Nanobody variants against an ABM domain-containing protein

The target is a bacterial ABM domain-containing protein: MFLVIWKFEINEKLQKEFEELYGQNGKWVKLFKNDNSYIKTELIKDISQPNIYVTIDHWKSKSIYEKFLKESKVQFEIIDQEGEGLTKSEIKIGWFETLENI

The starting nanobody, numbered sequentially along its chain, is: QVQLVESGGGLVQAGGSLRLSCAASGRTSRIEAMGWFRQAPGKEREFVAAINWDGGSTYYADSVKGRFTISRDNAKNTVYLQMNSLKPEDTAVYYCAATYGDSDLGDEDYYDYWGQGTQVTVSS

The predicted pose of the binder on its target:
Amino acid sequence: MFLVIWKFEINEKLQKEFEELYGQNGKWVKLFKNDNSYIKTELIKDISQPNIYVTIDHWKSKSIYEKFLKESKVQFEIIDQEGEGLTKSEIKIGWFETLENI
Amino acid sequence: QVQLVESGGGLVQAGGSLRLSCAASGRTSRIEAMGWFRQAPGKEREFVAAINWDGGSTYYADSVKGRFTISRDNAKNTVYLQMNSLKPEDTAVYYCAATYGDSDLGDEDYYDYWGQGTQVTVSS
Repeated sequence: MFLVIWKFEINEKLQKEFEELYGQNGKWVKLFKNDNSYIKTELIKDISQPNIYVTIDHWKSKSIYEKFLKESKVQFEIIDQEGEGLTKSEIKIGWFETLENI
Repeated sequence: QVQLVESGGGLVQAGGSLRLSCAASGRTSRIEAMGWFRQAPGKEREFVAAINWDGGSTYYADSVKGRFTISRDNAKNTVYLQMNSLKPEDTAVYYCAATYGDSDLGDEDYYDYWGQGTQVTVSS
């Protein structure tokens, strides 16, 4: 399983808008669901720092995720542009693979 | 939208050096890698070098290994290509490119954004 993990510091007054865009019924998840290799997104909030969020996107493999990026470039960029004003910073934590025999 | 602007090209004598720069602007937060390609007159565009944005891993075409160095300045959203020991066969238009992925960085079809190019001419 392949994971894409992002950390966001949001604009305080735009918390609802951020949660709508990145949440289960938001445009990101709707876009990802068009690909059979998408598994799920977890949107989580830092208990100690209420304006800090993390997304964990689950995909079957890295190569399939990269194919999705190329095939969905236009829609990806549209949604990315919509989200620009909702955050003060966006930091990639990384790209990860789960270990088989945990 | 991402815009890429190359600079630093020019005319140089064989054995000389040039440093190319590529500044990225716009929505750059999702760029995973940047690279350089070149196209000589009458030839296909070929890979030169690439660098991953976060980890700084570098990749080079065999023809430039040991002579060219790619580096980055993430604070300026800029990559550099230091070209040493230049040869007449290095004469080409050099293109900067950027991608959202980090695989197959030697394949030009993998890149999502391209600069306009900067001419490098190496005279004998």

Structures and binding outcomes here are all predictions from modelled interfaces, and none has been measured.

The Y111E variant should, by prediction, bind less avidly than the parent sequence, meaning the best design so far. Y111, in CDR3, only grazes target K70, yet with glutamate the complex cannot be placed reliably. So marginal a contact does not explain the result, though another negative charge may be unwelcome in this already acidic loop.

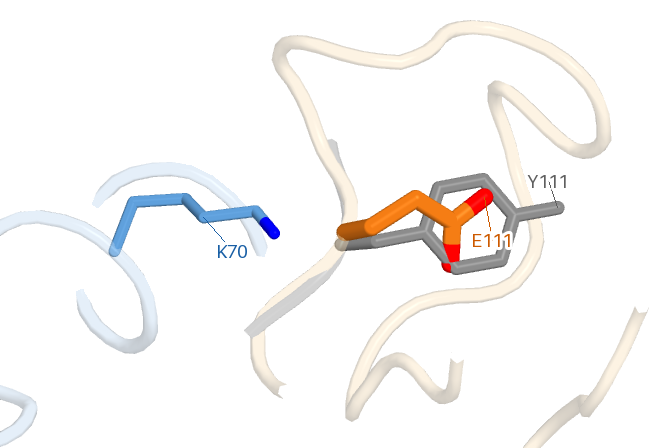
Y111E beside target K70, with the old side chain in gray, the new one in orange and target residues in blue. Only one of the repeated predictions is pictured each time, with dashes for its possible hydrogen bonds; some don't hold up in repeat predictions, and the text doesn't count them.

With G101T, the modelled complex seems about as tightly bound as before. The CDR3 glycine lies loosely against target E66, L69 and W95. Threonine makes firmer contact with E66, but binder Y100 stops resting against target E77, and the two effects may cancel. The parent sequence stays as it is.

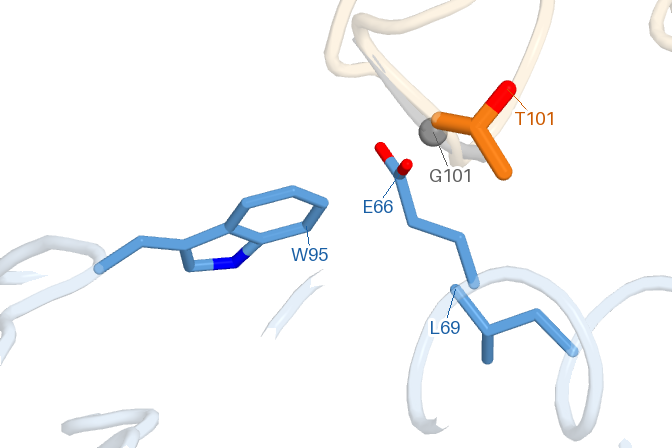
G101T with target E66, L69 and W95.

Owing to Y110D, the complex is predicted to weaken. In CDR3, Y110 lies against target K70 and hydrogen bonds to it through the backbone. Aspartate might seem a natural partner for that lysine, but no dependable binding arrangement emerges, and the change is dropped.

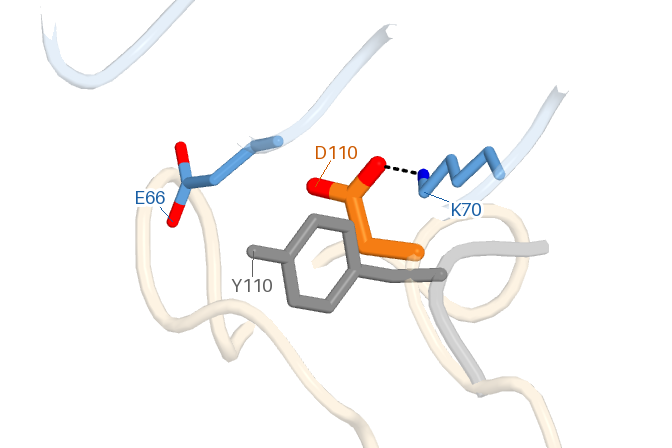
Y110D with target E66 and K70.

One would expect the Y110G variant to bind about as tightly as the parent sequence, which is retained. Glycine keeps the backbone hydrogen bond to target K70, although binder S29 loses its bond to target E90. The ring therefore looks dispensable, and the trouble with aspartate probably comes from what it adds, perhaps charge near target E66.

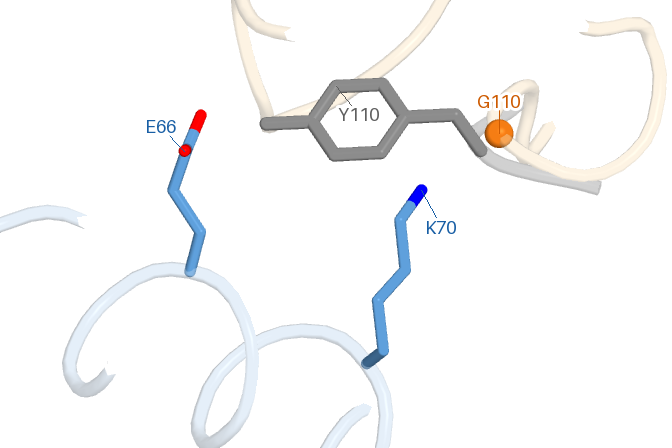
Y110G with target E66 and K70.

The E32Q/D54Q/G101T variant is a better predicted binder and becomes the parent sequence. E32 in CDR1 and D54 in CDR2 both give up salt bridges to target K92. Q32 hydrogen bonds to that lysine instead and stays against target W95, while Q54 finds no lasting partner here. T101 rests on target E66 and L69. Binder I31 gains a backbone bond to K92, and binder D102 leaves W95. Since G101T alone is neutral, the gain probably involves one or both glutamines, possibly together with the threonine.

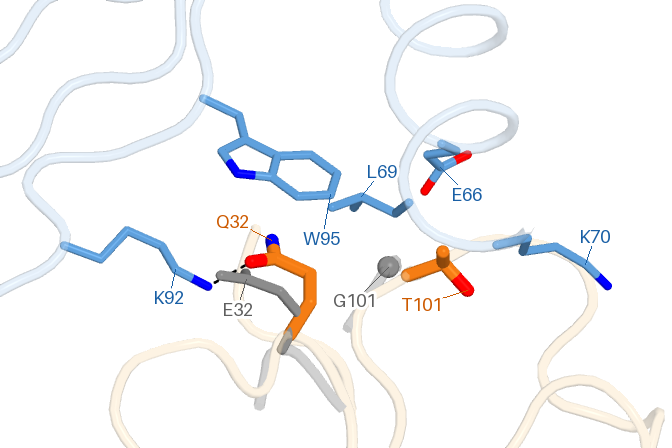
E32Q and G101T with target E66, L69, K70, K92 and W95.

The D102F variant is predicted to bind far less avidly than the parent sequence. D102, in CDR3, forms a salt bridge with target K62 and a backbone hydrogen bond to target E66. Phenylalanine removes the like-charge pairing with E66, but also the salt bridge, and the binding position becomes uncertain. A bulky nonpolar ring seems ill suited to this charged patch.

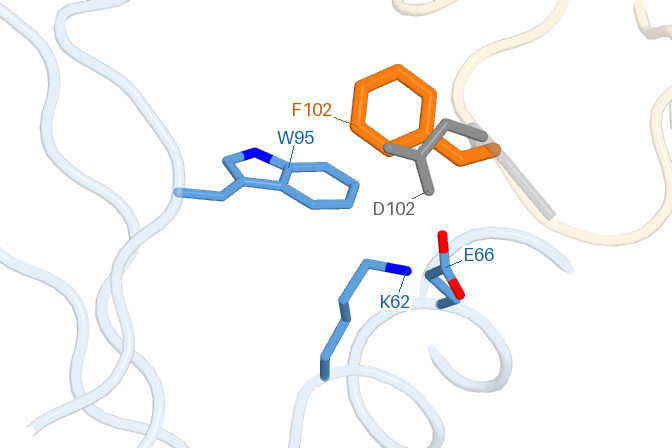
D102F with target K62, E66 and W95.

With I31Y, the modelled complex seems more loosely bound. This CDR1 residue reaches target K92 only through its backbone, which tyrosine could in principle also do, yet the variant has no well-defined placement. The contacts give no reason, though the larger side chain may disturb the loop.

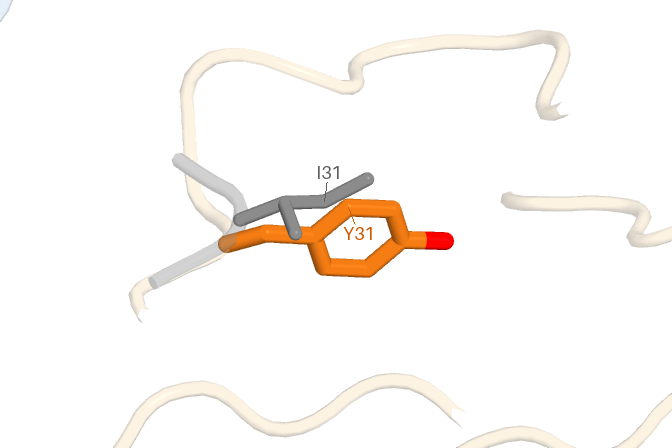
I31Y, with no target residue close enough to be drawn.

Owing to Y111W, the complex is predicted to strengthen, and the change is carried forward. Tyrosine has no persistent target contact in this parent sequence, and tryptophan merely brushes target K70. Elsewhere, binder Q1 settles against target E77 and bonds to its backbone, and the backbone bond to target K92 passes from binder I31 to R30. The benefit may be indirect, with the larger ring supporting CDR3 where glutamate could not.

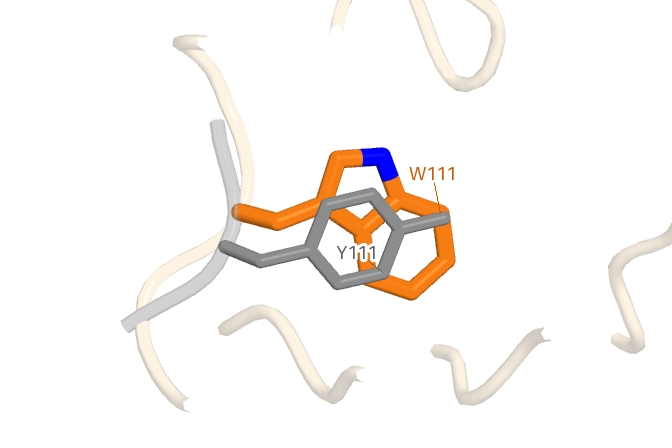
Y111W, with no target residue near enough to appear.

One would expect the Q32W/Y113N variant to bind far more weakly than the parent sequence. It replaces both the glutamine that engages target K92 and W95 and the CDR3 tyrosine that hydrogen bonds to target E77. No trustworthy complex results, and this variant alone cannot divide the blame between the changes.

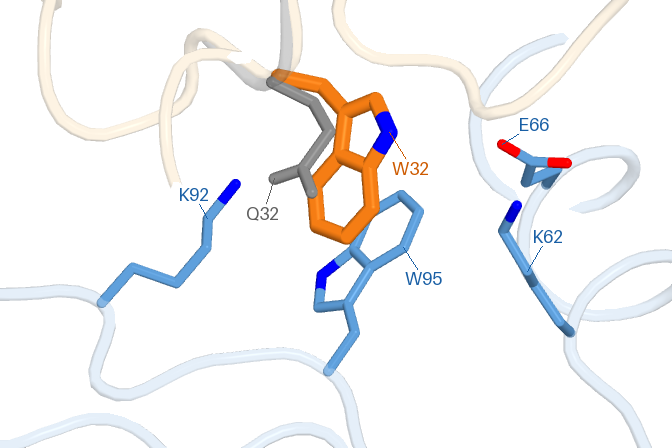
Q32W, with the variant laid onto the earlier design's pose, near target K62, E66, K92 and W95.

The T99S variant is a better predicted binder and becomes the parent sequence. T99, near the start of CDR3, hydrogen bonds to target K70, whereas serine makes only glancing contact in this model. The contacts do not account for the gain. Shedding a methyl group while keeping the hydroxyl may let the loop settle more comfortably.

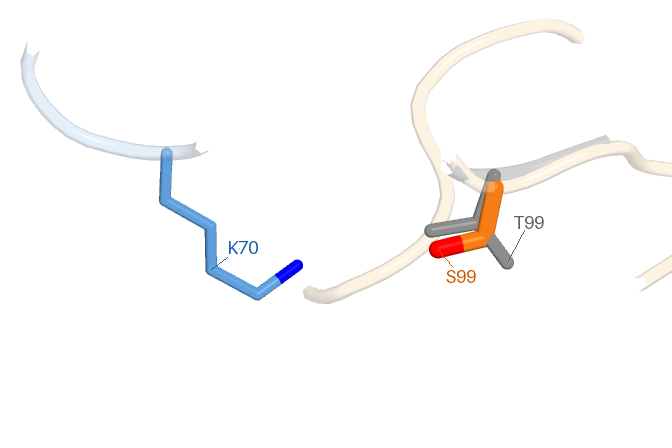
T99S with target K70.

The R30F/W53I variant should, by prediction, bind more avidly than the parent sequence, and both changes are kept. R30 in CDR1 lies among target W6, W28, F76 and D80, forming a salt bridge with the last. Phenylalanine gives up that bridge but keeps the same neighbors and the backbone bond to target K92, and a ring plausibly suits this aromatic pocket better than a charge. Neither residue at CDR2 position 53 holds a target contact, though its contribution is not tested separately. Binder Y100 also gains contact with target L69 and binder S103 bonds to target K62, while binder D112 lies less closely against target K73.

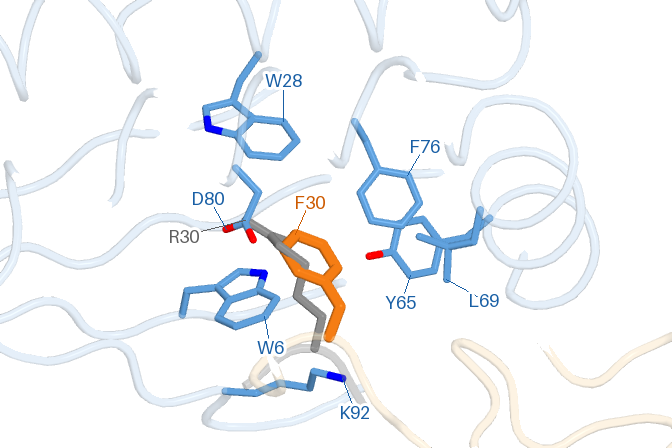
R30F with target W6, W28, Y65, L69, F76, D80 and K92.

With Y100H, the modelled complex seems more loosely bound. The CDR3 tyrosine spans target L69, K73, F76 and E77 on a helix, and hydrogen bonds to E77. Histidine keeps the others but loses E77 altogether, probably because it is too short. Binder F30 also loses its backbone bond to target K92.

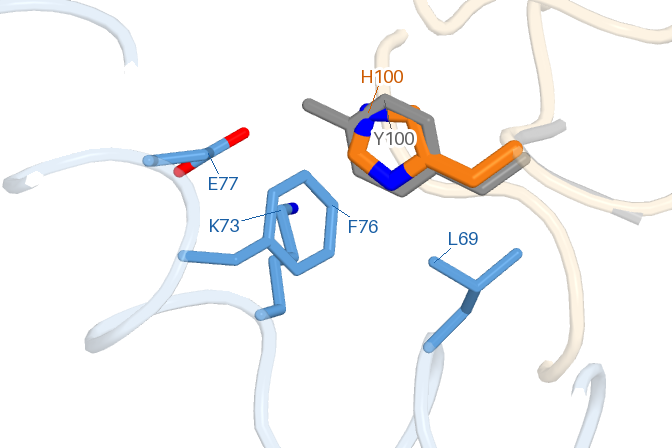
Y100H with target L69, K73, F76 and E77.

Owing to T101I/D102S/Y113S, the complex is predicted to weaken sharply. I101 still lies along target E66, L69 and K70 but lacks the hydroxyl that bonds threonine to K70 in this parent sequence. S102 hydrogen bonds to target K62 and E66 in place of the salt bridge, and S113 abandons target K73 and E77. CDR1 shifts too, with F30 leaving target W28. Any of these losses could contribute.

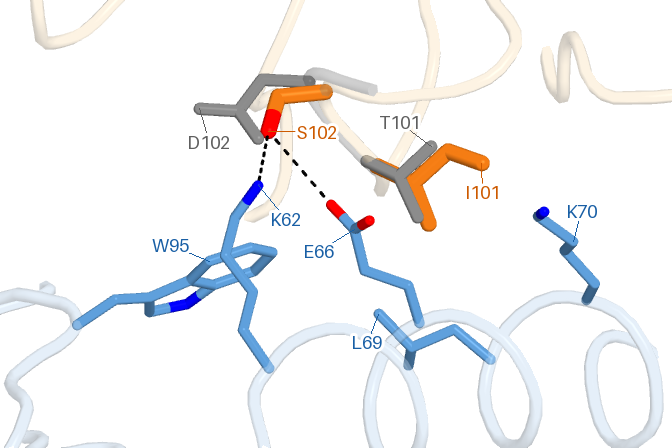
T101I and D102S with target K62, E66, L69, K70 and W95.

One would expect the T101S/S103L variant to bind far more weakly than the parent sequence. Serine at 101 keeps a hydroxyl but offers less surface to target E66, L69 and K70. Leucine at 103, also in CDR3, removes the hydroxyl that engages target K62 and E66. The complex has no reliable geometry, so what either new residue touches is unknown.

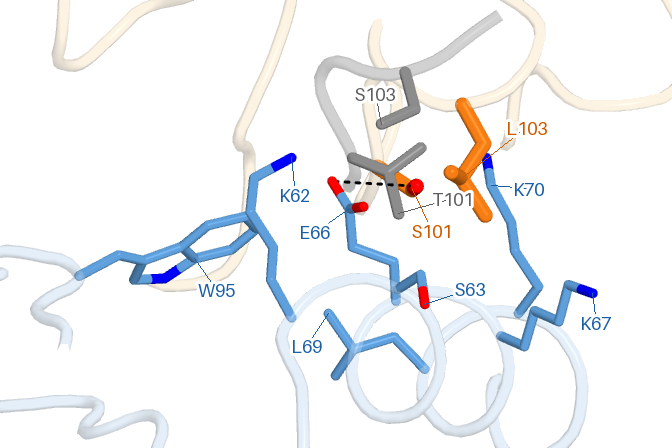
T101S and S103L with target K62, S63, E66, K67, L69, K70 and W95.

The S103L variant is a far worse predicted binder than the parent sequence. Leucine preserves the backbone bond to target E66 but cannot make serine's side-chain bonds to K62 and E66. Binder Q54 also moves from the backbone of target K92 and I93 to that of W95. Position 103 appears to need a small polar group, and this change could by itself explain the preceding result.

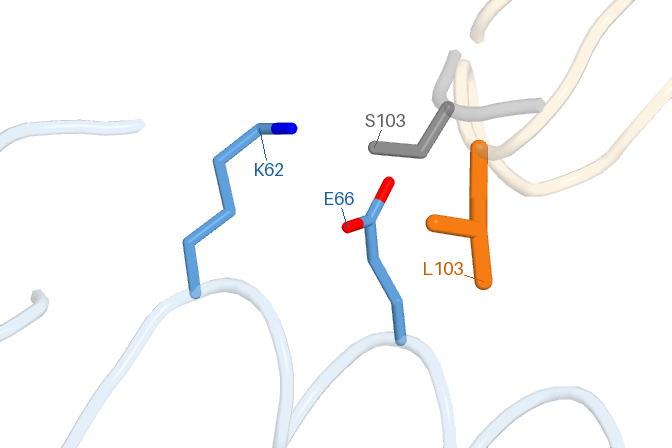
S103L with target K62 and E66.

The F30W/Q32Y/D102Y variant is predicted to bind less avidly than the parent sequence. W30 stays in the aromatic pocket, reaching target L69 and hydrogen bonding to target D80. Y32 lies against target K92 and W95 without glutamine's hydrogen bond, and Y102 only skims target K62 and E66. Binder S103 loses its backbone bond to E66. The polar losses may outweigh any gain in the pocket, leaving the value of F30W itself open.

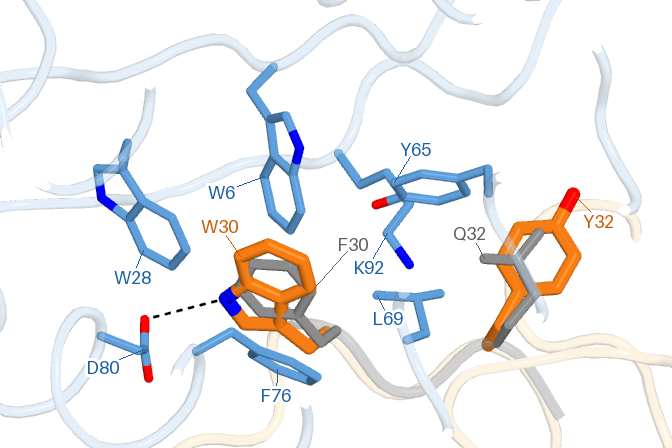
F30W and Q32Y with target W6, W28, Y65, L69, F76, D80 and K92.

With Q32W, the modelled complex seems far more loosely bound. Tryptophan covers target K92, G94 and W95 but forfeits the hydrogen bond to K92. Binder Q54 comes away from G94, T101 from target L69, and D102 loses its backbone bond to target E66. Despite new CDR1 backbone bonds to K92, the bulky ring seems to unseat the neighboring loops. It may also suffice to explain the Q32W/Y113N result.

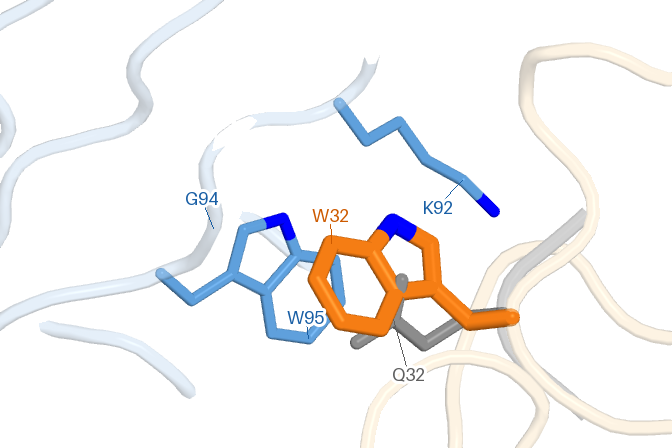
Q32W with target K92, G94 and W95.

Owing to D102N/Y110I, the complex is predicted to weaken greatly. Asparagine keeps the backbone bond to target E66 but reduces the salt bridge with target K62 to a hydrogen bond. I110 retains the backbone bond to target K70, while the one to target K92 shifts from binder F30 to I31. Given the earlier tolerance of glycine at 110, the lost charge is the likelier cause, though a branched side chain at 110 could also hurt.

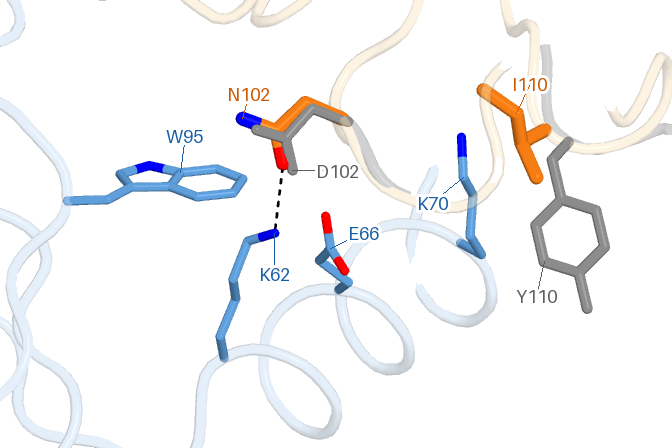
D102N and Y110I with target K62, E66, K70 and W95.

One would expect the Y100I variant to bind far more weakly than the parent sequence. Isoleucine reaches only target L69, giving up K73, F76 and E77, and binder F30 and S103 lose backbone bonds to target K92 and E66. Taken with the milder result for histidine, this suggests that both the ring and the hydroxyl's reach matter.

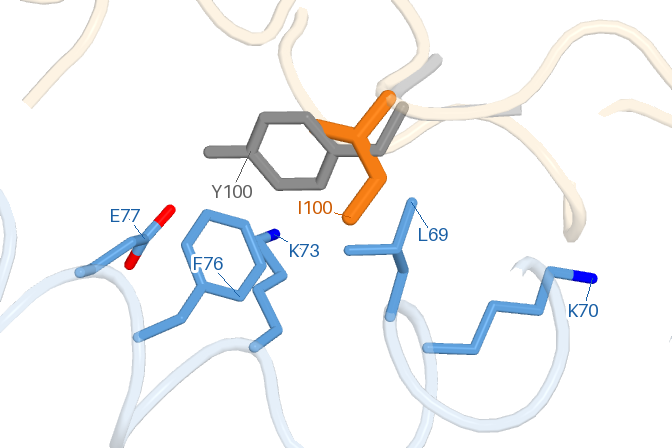
Y100I with target L69, K70, K73, F76 and E77.

The best design overall carries R30F/E32Q/W53I/D54Q/T99S/G101T/Y111W. Its interface is modelled with confidence, and it is predicted to bind far better than the starting nanobody. Its sequence is: QVQLVESGGGLVQAGGSLRLSCAASGRTSFIQAMGWFRQAPGKEREFVAAINIQGGSTYYADSVKGRFTISRDNAKNTVYLQMNSLKPEDTAVYYCAASYTDSDLGDEDYWDYWGQGTQVTVSS

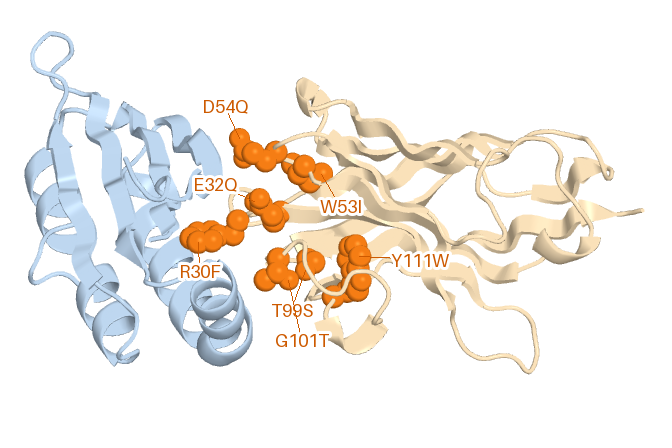
The whole final complex, with the target in pale blue, the binder in pale orange and the side chains that differ from the start as orange spheres.

On the target's helices, the predictions favor tyrosine at binder position 100, spanning L69, K73, F76 and E77, followed by compact polar residues. These are T101 against target E66, L69 and K70, an aspartate at 102 for target K62, and S103 for K62 and E66. Serine is preferred to threonine at 99, where it bonds to target K70 in the final model. Binder D112, paired with target K70 and K73, and Y113, bonded to target E77, complete this side, although neither is tested alone. Position 110 seems to contribute mainly its backbone, and 111 favors tryptophan despite making little contact.

Toward the target's strands, the favored designs put phenylalanine at binder position 30, in the pocket of target W6, W28 and F76. They place glutamines at 32 and 54, which in the final model bond to target K92 and to the backbone of K92 and I93, respectively. All three arrive in combined changes. The unaltered binder R27 forms salt bridges with target D80 and E90, and S29 also bonds to E90.

The predictions argue against acids at binder positions 110 and 111, large rings at 31 and 32, shorter side chains at 100 and leucine at 103. Every variant that replaces D102 also fares worse, although only phenylalanine is tried alone. Added hydrophobic bulk looks best reserved for the aromatic pocket and position 111, with polar partners kept for target K62, E66 and K92.